The target is RelE, an addiction module toxin from candidate phyla bacteria, possibly a single domain of it: MSFNFRLIAAKNIYKSLSKIPLPWRERIVKAIDDLAYNPYRGEKLWREFIGKRKIRVWPYRIIYSVDEKRKIVYILDVGHRQGVYK

The starting binder is a 126-residue nanobody: EVQLVESGGGVVQPGGSLRLSCAASGFTFSKSIMYWYRQAAGIERELIASIFSDGLTAYVDSVKGRFTISRDNSENTMYLQMNSLRAEDTGLYYCAKRELRDLGDGYEIEPGGYVWGQGTLVTVSS

In silico complex, binder last:
Amino acid sequence: MSFNFRLIAAKNIYKSLSKIPLPWRERIVKAIDDLAYNPYRGEKLWREFIGKRKIRVWPYRIIYSVDEKRKIVYILDVGHRQGVYK
Amino acid sequence: EVQLVESGGGVVQPGGSLRLSCAASGFTFSKSIMYWYRQAAGIERELIASIFSDGLTAYVDSVKGRFTISRDNSENTMYLQMNSLRAEDTGLYYCAKRELRDLGDGYEIEPGGYVWGQGTLVTVSS
Repeated sequence: MSFNFRLIAAKNIYKSLSKIPLPWRERIVKAIDDLAYNPYRGEKLWREFIGKRKIRVWPYRIIYSVDEKRKIVYILDVGHRQGVYK
Repeated sequence: EVQLVESGGGVVQPGGSLRLSCAASGFTFSKSIMYWYRQAAGIERELIASIFSDGLTAYVDSVKGRFTISRDNSENTMYLQMNSLRAEDTGLYYCAKRELRDLGDGYEIEPGGYVWGQGTLVTVSS
């Protein structure tokens, strides 16, 4: 099977994943892998996040961007949708 | 060539213990993320434990408190200590490595890119 896009993750993505319990971590990894085949399924973001997209894997989300010309998806952030509780 | 070889499986009574090993070669083991999966008959292969290069671990709820994943970077070997075994733990146990390429400022991910061992069979029966 071929895929259309390269996936490049920011340095800290795997450290962020290490804090996410199973089975959600596995679901997030699968959702990231799927972006190589269809990166446009995620919700476009606005304002200071323009050019970025979001995929929800409840209660977490993945933030990424797409470089269409070079066929690259940049995985920028993974975390809980509401952030860290205090 | 990347190779993963599991060992340590066997037949054990409920409540018993086993220690699985995964001998790794062909990559920089100390910088890799390693996984244990298992597969029972008629069920998809499931991730049960993971260990990061810095030693952080994660487990599915069904094995927490009973299984311990560990690594020995000097021996290029990962372990799974399985205690208080139950009949539902019966299955084929695989070690796995996620394929990543360090770019310096990030990682390139190979989608679905895992290297698998051949598996070691664990049977829990009275």

The site on RelE combines a strand, Arg6 to Ala10, with a helical surface that carries Lys11, Tyr14, Leu22, Arg25, Asp33, Asp34 and Tyr37. The nanobody's CDR3 loop runs along the strand and reaches Asp33, while CDR1, CDR2 and part of the framework face the helices. Numbering is sequential along each chain and follows no antibody scheme.

Nothing here was measured: all structures and effects on binding are computed predictions. Each variant makes one change to the best nanobody so far, called the parent.

We begin in CDR2 with Ser50 to Val. The serine forms a hydrogen bond with the target's Arg25. This variant is classified as reducing predicted affinity, so serine stays. The model cannot place the variant reliably, which leaves no new contacts to read, but valine has no hydroxyl and the loss of that bond is a plausible cause.

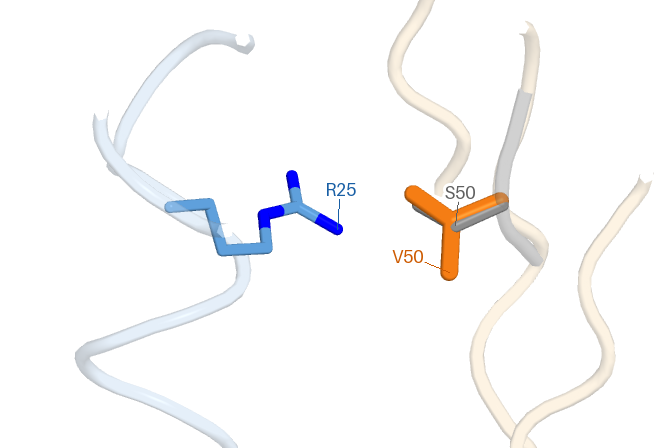
Ser50 to Val laid onto the parent's pose near RelE's Arg25, with the old side chain gray, the new one orange and the target blue. Each close-up shows one of several predicted models, with close polar atoms joined by dashes; the description keeps to bonds found in a majority of the models.

Also in CDR2, Ala58 to Ser alters a residue that only grazes the target's Arg25. If we introduce it, we can expect steady binding, and the parent stands. The serine makes a hydrogen bond to Arg25, and the binder's Phe52 now rests against that arginine too. The new bond may do little more than replace bonds to water.

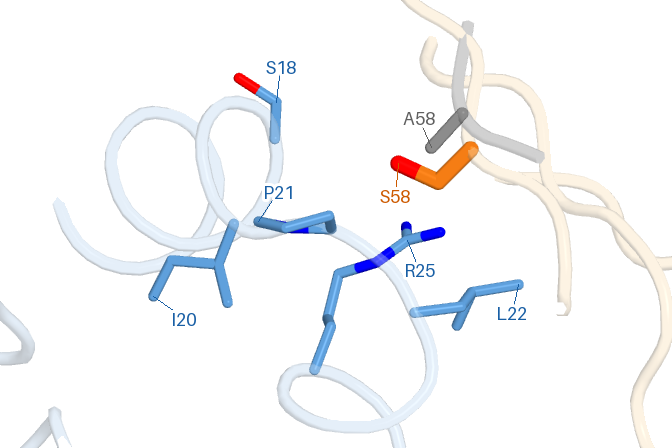
Ala58 to Ser, with target residues including Ser18, Leu22 and Arg25.

Glu110 to Pro changes a CDR3 residue that lightly brushes the target's Phe3. If tested, it should come out far behind the parent, and it is dropped. No dependable bound structure emerges. Proline restricts the backbone and removes its amide hydrogen, so it may disturb the pairing next door between the binder's Ile109 and the target's Leu7.

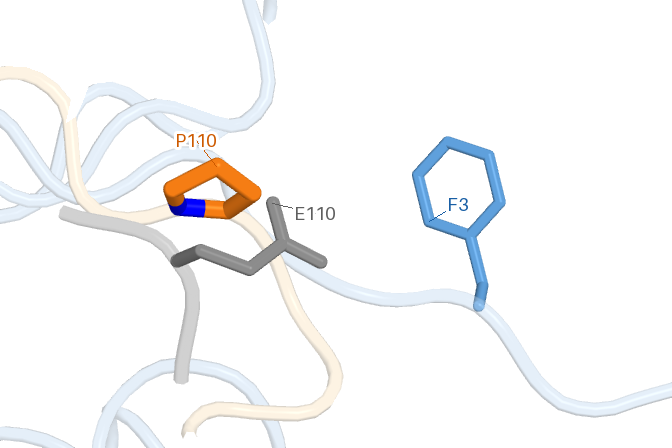
Glu110 to Pro beside the target's Phe3.

Gly106 to Gln adds a side chain where CDR3 makes only glancing contact with the target's Ala9, Ala10 and Lys11. The prediction classes it as affinity-enhancing, and it becomes the parent. The glutamine lies against RelE's Ile8, Ala9 and Ala10. The binder's Asp105 also gains a backbone hydrogen bond with Lys11, though its Ile109 loses touch with Ala9. Fuller coverage of the strand probably explains the gain.

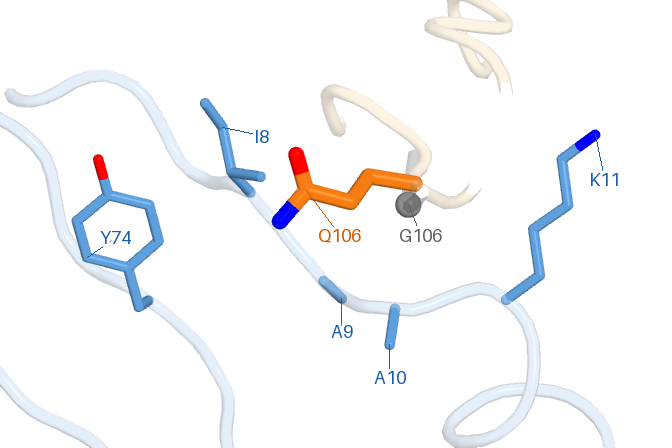
Gly106 to Gln, with the target's Ile8, Ala9, Ala10, Lys11 and Tyr74.

One position along is Tyr107 to Gln. The tyrosine sits against the target's Lys11 and Tyr14, and its backbone pairs with Ala9. With this change we would expect looser binding, so tyrosine remains. Glutamine keeps the same partners, but the binder's Ile109 no longer meets Tyr14. The broad aromatic ring likely fills this patch and supports its neighbors better than a flexible polar chain.

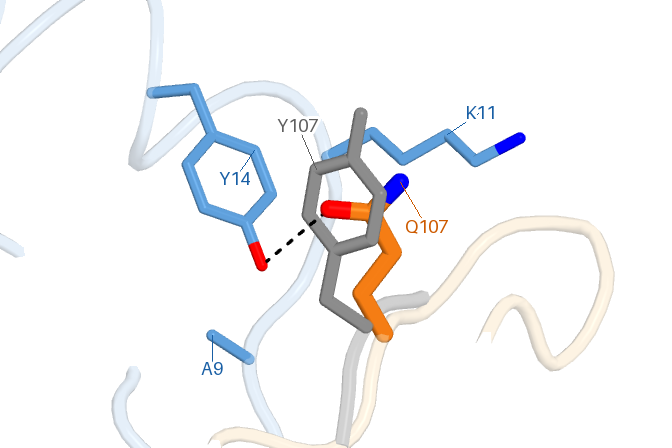
Tyr107 to Gln among the target's Ala9, Lys11 and Tyr14.

Pro111 to Leu replaces a CDR3 residue nestled against the target's Leu7, Asp33 and Ala36. In a test, it should fall far behind the parent, and it is set aside. Its placement on RelE is too uncertain to interpret. Since leucine is also nonpolar, the result suggests that proline's compact shape or constrained backbone matters here.

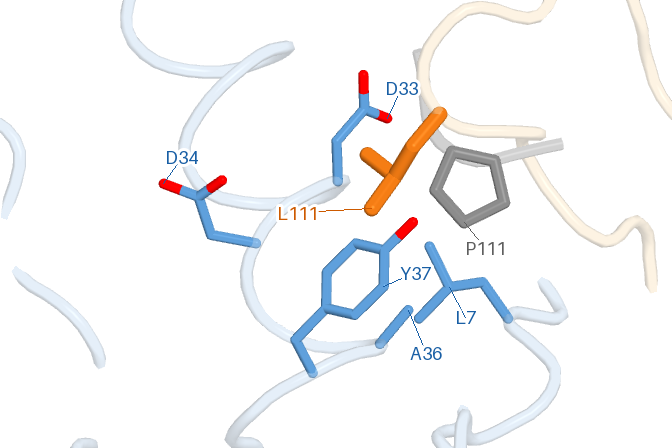
Pro111 to Leu laid onto the parent's pose, with the target's Leu7, Asp33, Asp34, Ala36 and Tyr37.

Pro111 to Arg puts a long, charged side chain at that same spot by the target's Leu7, Asp33 and Ala36. The predicted classification is affinity-reducing, and proline stays. Arginine instead hydrogen-bonds to RelE's Asn4 and leans on Tyr37, while the binder's Gly112 loses its backbone bond to Asp33. Proline again seems to seat the loop in a way a larger residue does not.

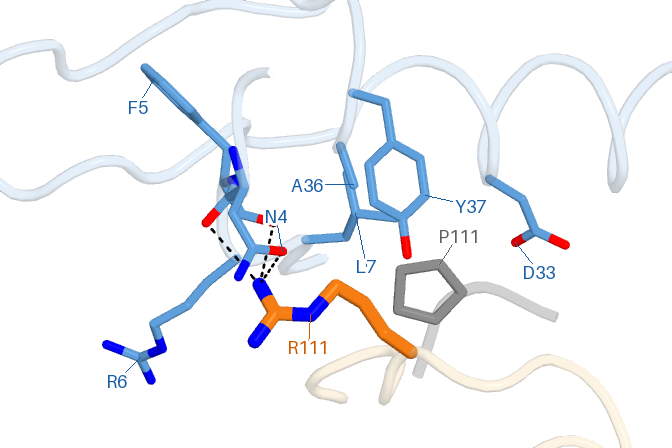
Pro111 to Arg, with target residues including Asn4, Leu7, Asp33 and Tyr37.

Near the base of CDR3, Arg98 to Tyr swaps out a residue that forms a salt bridge with the target's Asp33. If we make the swap, the predicted result is weaker binding, so it is not kept. Tyrosine touches RelE's Val29, and the binder's Ile109 loses contact with the target's Tyr14. The new packing apparently cannot make up for the missing charge pair.

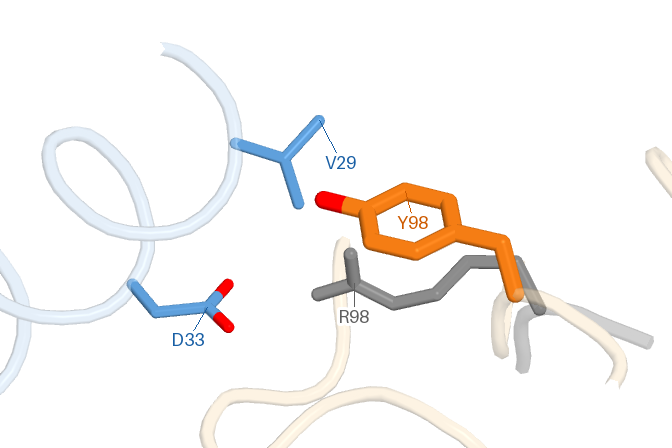
Arg98 to Tyr near the target's Val29 and Asp33.

Asp105 to Gln concerns a CDR3 residue whose backbone pairs with that of the target's Lys11. Put to a test, it should come out level with the parent, which we keep. The hydrogen bond survives, and because it uses only main-chain atoms, the side chain probably matters little.

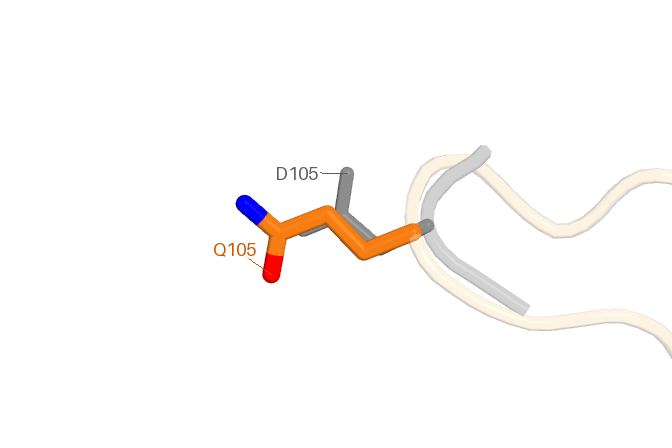
Asp105 to Gln, with no target residue close enough to be drawn.

In CDR1, Ile33 to Glu places a charge where a nonpolar side chain rests on the target's Tyr14. It is classed as enhancing predicted affinity and is carried forward. The glutamate trades the Tyr14 contact for a salt bridge with RelE's Arg25. In this parent, pairing with the arginine appears to be worth more than the packing given up.

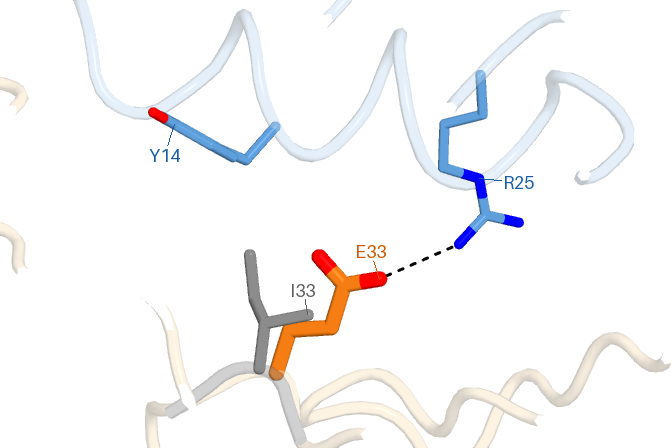
Ile33 to Glu, with the target's Tyr14 and Arg25.

Back in CDR3, Gln106 to Glu changes a residue now touching the target's Ile8 and Ala9. If we introduce it, binding is expected to hold steady, and glutamine stays. Glutamate covers both residues and Ala10 as well. The two side chains are nearly the same shape, which suggests that packing counts for more than charge here.

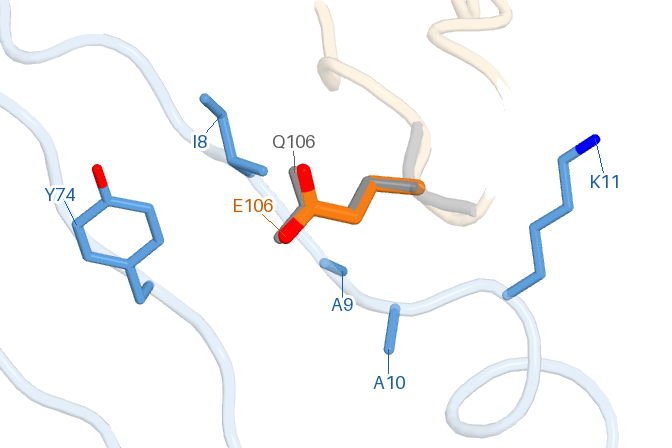
Gln106 to Glu, with the target's Ile8, Ala9, Ala10, Lys11 and Tyr74.

Gly112 to Arg adds a side chain to a CDR3 residue that hydrogen-bonds to the target's Asp33 through its backbone. If tested, it should come out ahead of the parent, and it takes over that role. Arginine preserves the bond, lies along RelE's Asp33 and Tyr37, and forms a salt bridge with Asp34. A like-charge encounter between the binder's Arg101 and the target's Arg6 also disappears. A long chain with a positive tip likely suits this acidic patch.

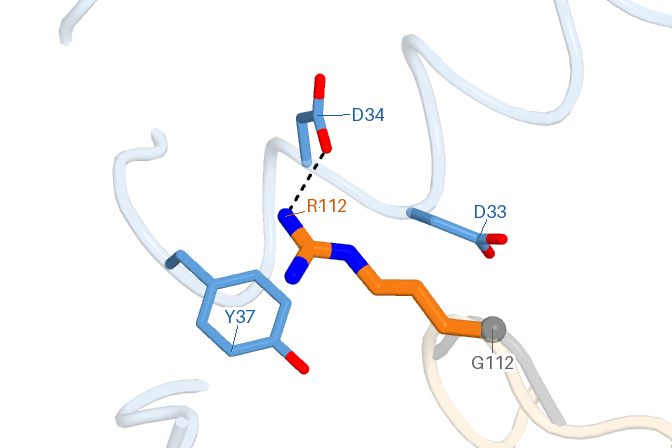
Gly112 to Arg beside the target's Asp33, Asp34 and Tyr37.

Phe52 to Ala removes a CDR2 ring that presses against the target's Tyr14 and Ser18. The computed verdict is affinity-enhancing, making this the new parent. Alanine hardly reaches Ser18, but the binder's Leu56 now meets the target's Lys19. Removing bulk may let CDR2 settle more comfortably against the helix, though the contacts alone do not establish that.

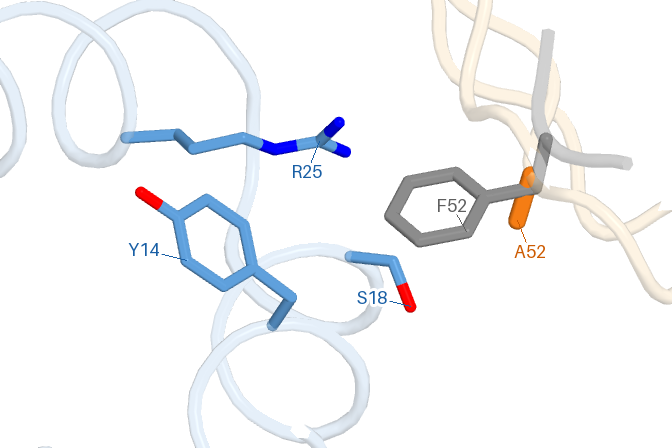
Phe52 to Ala, with the target's Tyr14, Ser18 and Arg25.

Arg112 to Val shortens the CDR3 side chain that spans the target's Asp33, Asp34 and Tyr37. Introducing it is predicted to loosen binding, so arginine remains. Valine retains the backbone bond and packing at Asp33 but misses the other two residues. The binder's Pro111 also parts from Tyr37, and its Leu103 from the target's Ile8. This fits the idea that reach and positive charge are what arginine contributes.

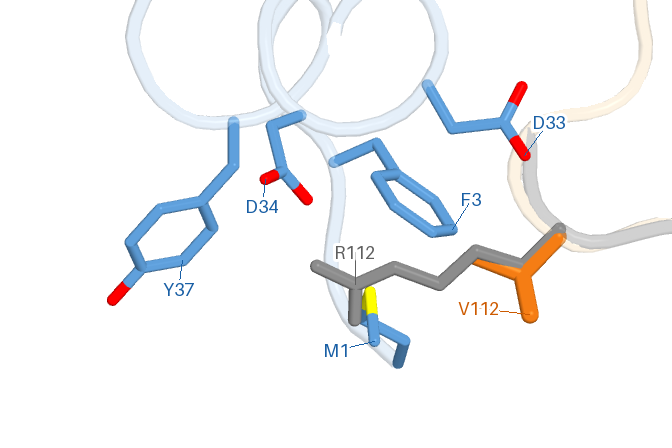
Arg112 to Val, with target residues including Asp33, Asp34 and Tyr37.

Gln106 to Val puts a short, branched residue where CDR3 lies over the target's Ile8, Ala9 and Ala10. In a test it should run about even with the parent, and it is not adopted. Valine covers the same stretch, although the binder's Leu103 leaves Ile8 and its Asp105 loses the backbone bond with RelE's Lys11. Quite different side chains seem able to supply the packing that glycine lacks.

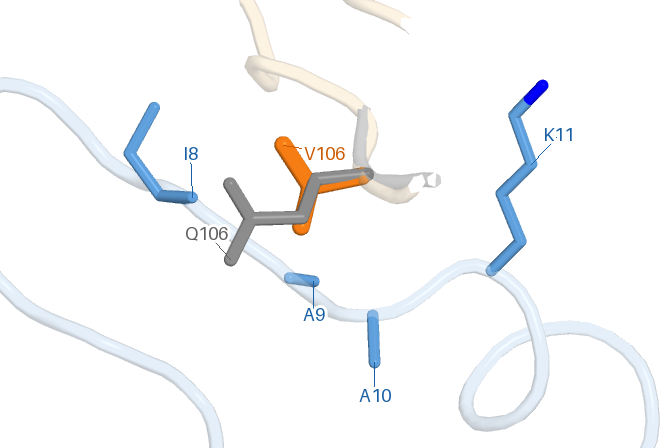
Gln106 to Val along the target's Ile8, Ala9, Ala10 and Lys11.

Glu33 to Ile restores the original CDR1 residue in place of the one bridging to the target's Arg25. The prediction classes it as affinity-neutral, and glutamate stays. Isoleucine rests against RelE's Tyr14 and now Ser18 too. Glutamate's earlier advantage therefore seems to depend on context. Perhaps trimming the binder's Phe52 leaves isoleucine more room, but position 112 has also changed in between.

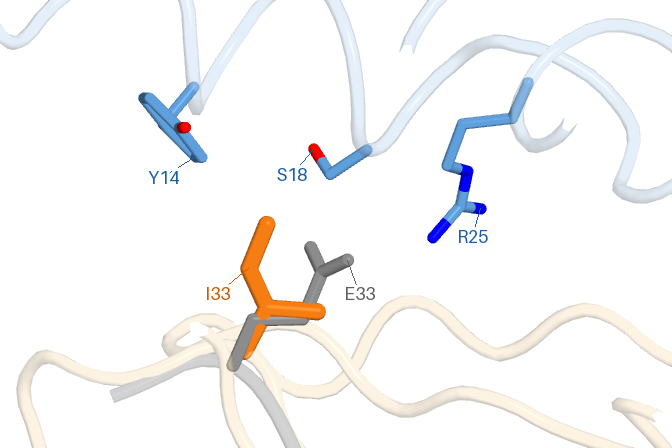
Glu33 to Ile, with the target's Tyr14, Ser18 and Arg25.

Gly104 to Ala adds a methyl group where the CDR3 backbone hydrogen-bonds to the target's Lys11. If we add it, we can expect much the same binding, so the parent is unchanged. The bond persists, suggesting that the loop has room for a small side chain. The binder's Leu103 again loses contact with RelE's Ile8 at no evident cost.

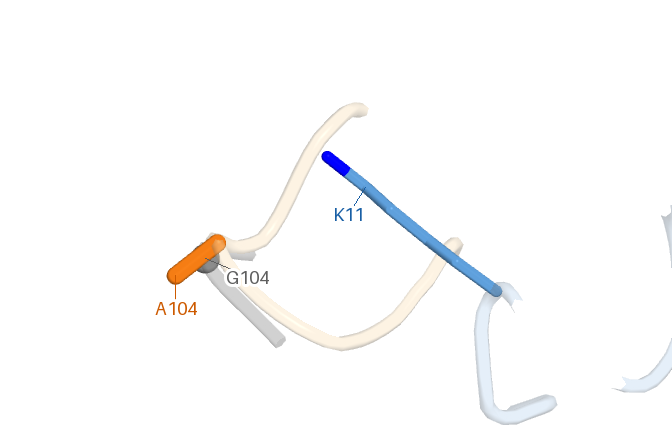
Gly104 to Ala near the target's Lys11.

Ala58 to Trp enlarges a CDR2 residue that, in this parent, sits against the target's Leu22. If tested, it should trail the parent by a wide margin, and alanine is kept. Tryptophan still touches Leu22, but the binder's Leu47, Ser50 and Leu56 lose their respective contacts with RelE's Glu26, Arg25 and Lys19. A space that accepts serine is probably too tight for this large ring system.

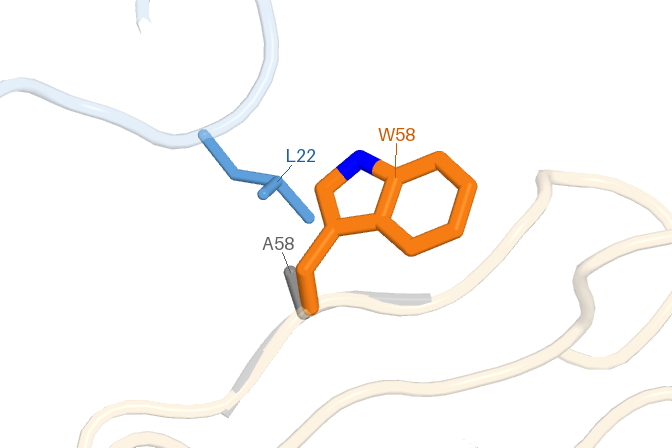
Ala58 to Trp beside the target's Leu22, with the parent laid onto the variant's pose.

Tyr59 to Glu changes the adjacent CDR2 residue, which just skims the target's Leu22. Its predicted classification is affinity-neutral, and tyrosine stays. Glutamate makes equally faint contact, so this position probably contributes little to the interface.

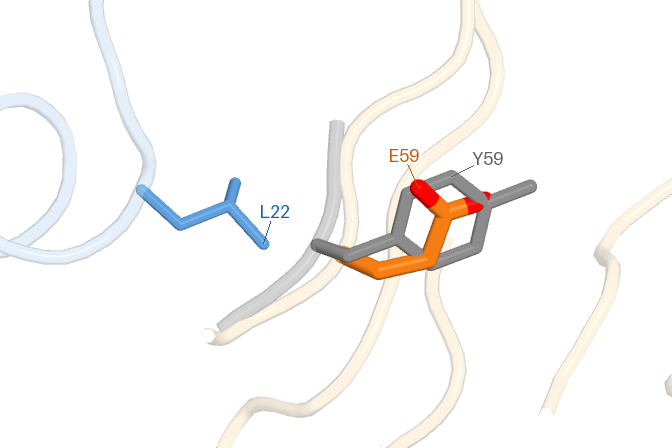
Tyr59 to Glu near the target's Leu22.

The best design overall carries Ile33 to Glu, Phe52 to Ala, Gly106 to Gln and Gly112 to Arg. It is predicted to bind far better than the start, and its interface is modelled with confidence.

Its sequence is: EVQLVESGGGVVQPGGSLRLSCAASGFTFSKSEMYWYRQAAGIERELIASIASDGLTAYVDSVKGRFTISRDNSENTMYLQMNSLRAEDTGLYYCAKRELRDLGDQYEIEPRGYVWGQGTLVTVSS

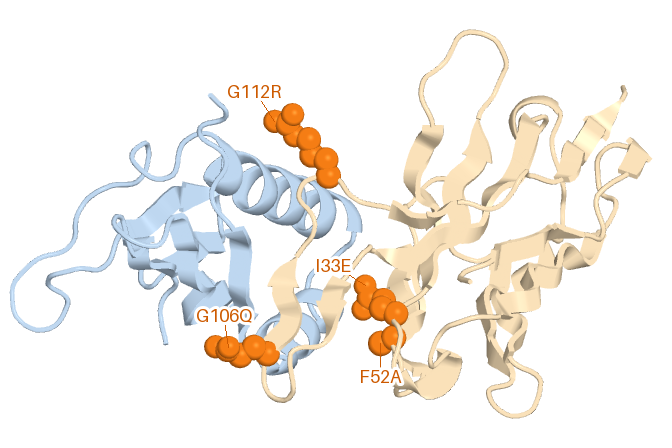
The whole final complex, with RelE pale blue, the nanobody pale orange and the side chains that differ from the start as orange spheres.

Against this target, the predictions favor a CDR3 that pairs with RelE's strand, using the backbones of Tyr107 and Ile109 to hold the target's Ala9 and Leu7. They prefer the aromatic ring at binder position 107, against RelE's Lys11 and Tyr14, and a side chain at 106 to cover the strand, with Gln, Glu and Val serving about equally. At the acidic patch they favor the binder's Arg98 opposite Asp33 and its Arg112 opposite Asp34, with Pro111 seating the loop.

Around the target's Ser18, Leu22 and Arg25, the predictions favor small binder residues: a hydrogen-bonding Ser at 50, Ala at 52, and Ala or Ser at 58. In the final setting, binder position 33 takes either Glu or Ile, and positions 59, 104 and 105 tolerate the changes tried. What the predictions advise against is bulk at 52 or 58, valine at 50, proline at 110, and giving up Tyr107, Pro111 or either arginine facing the acidic patch.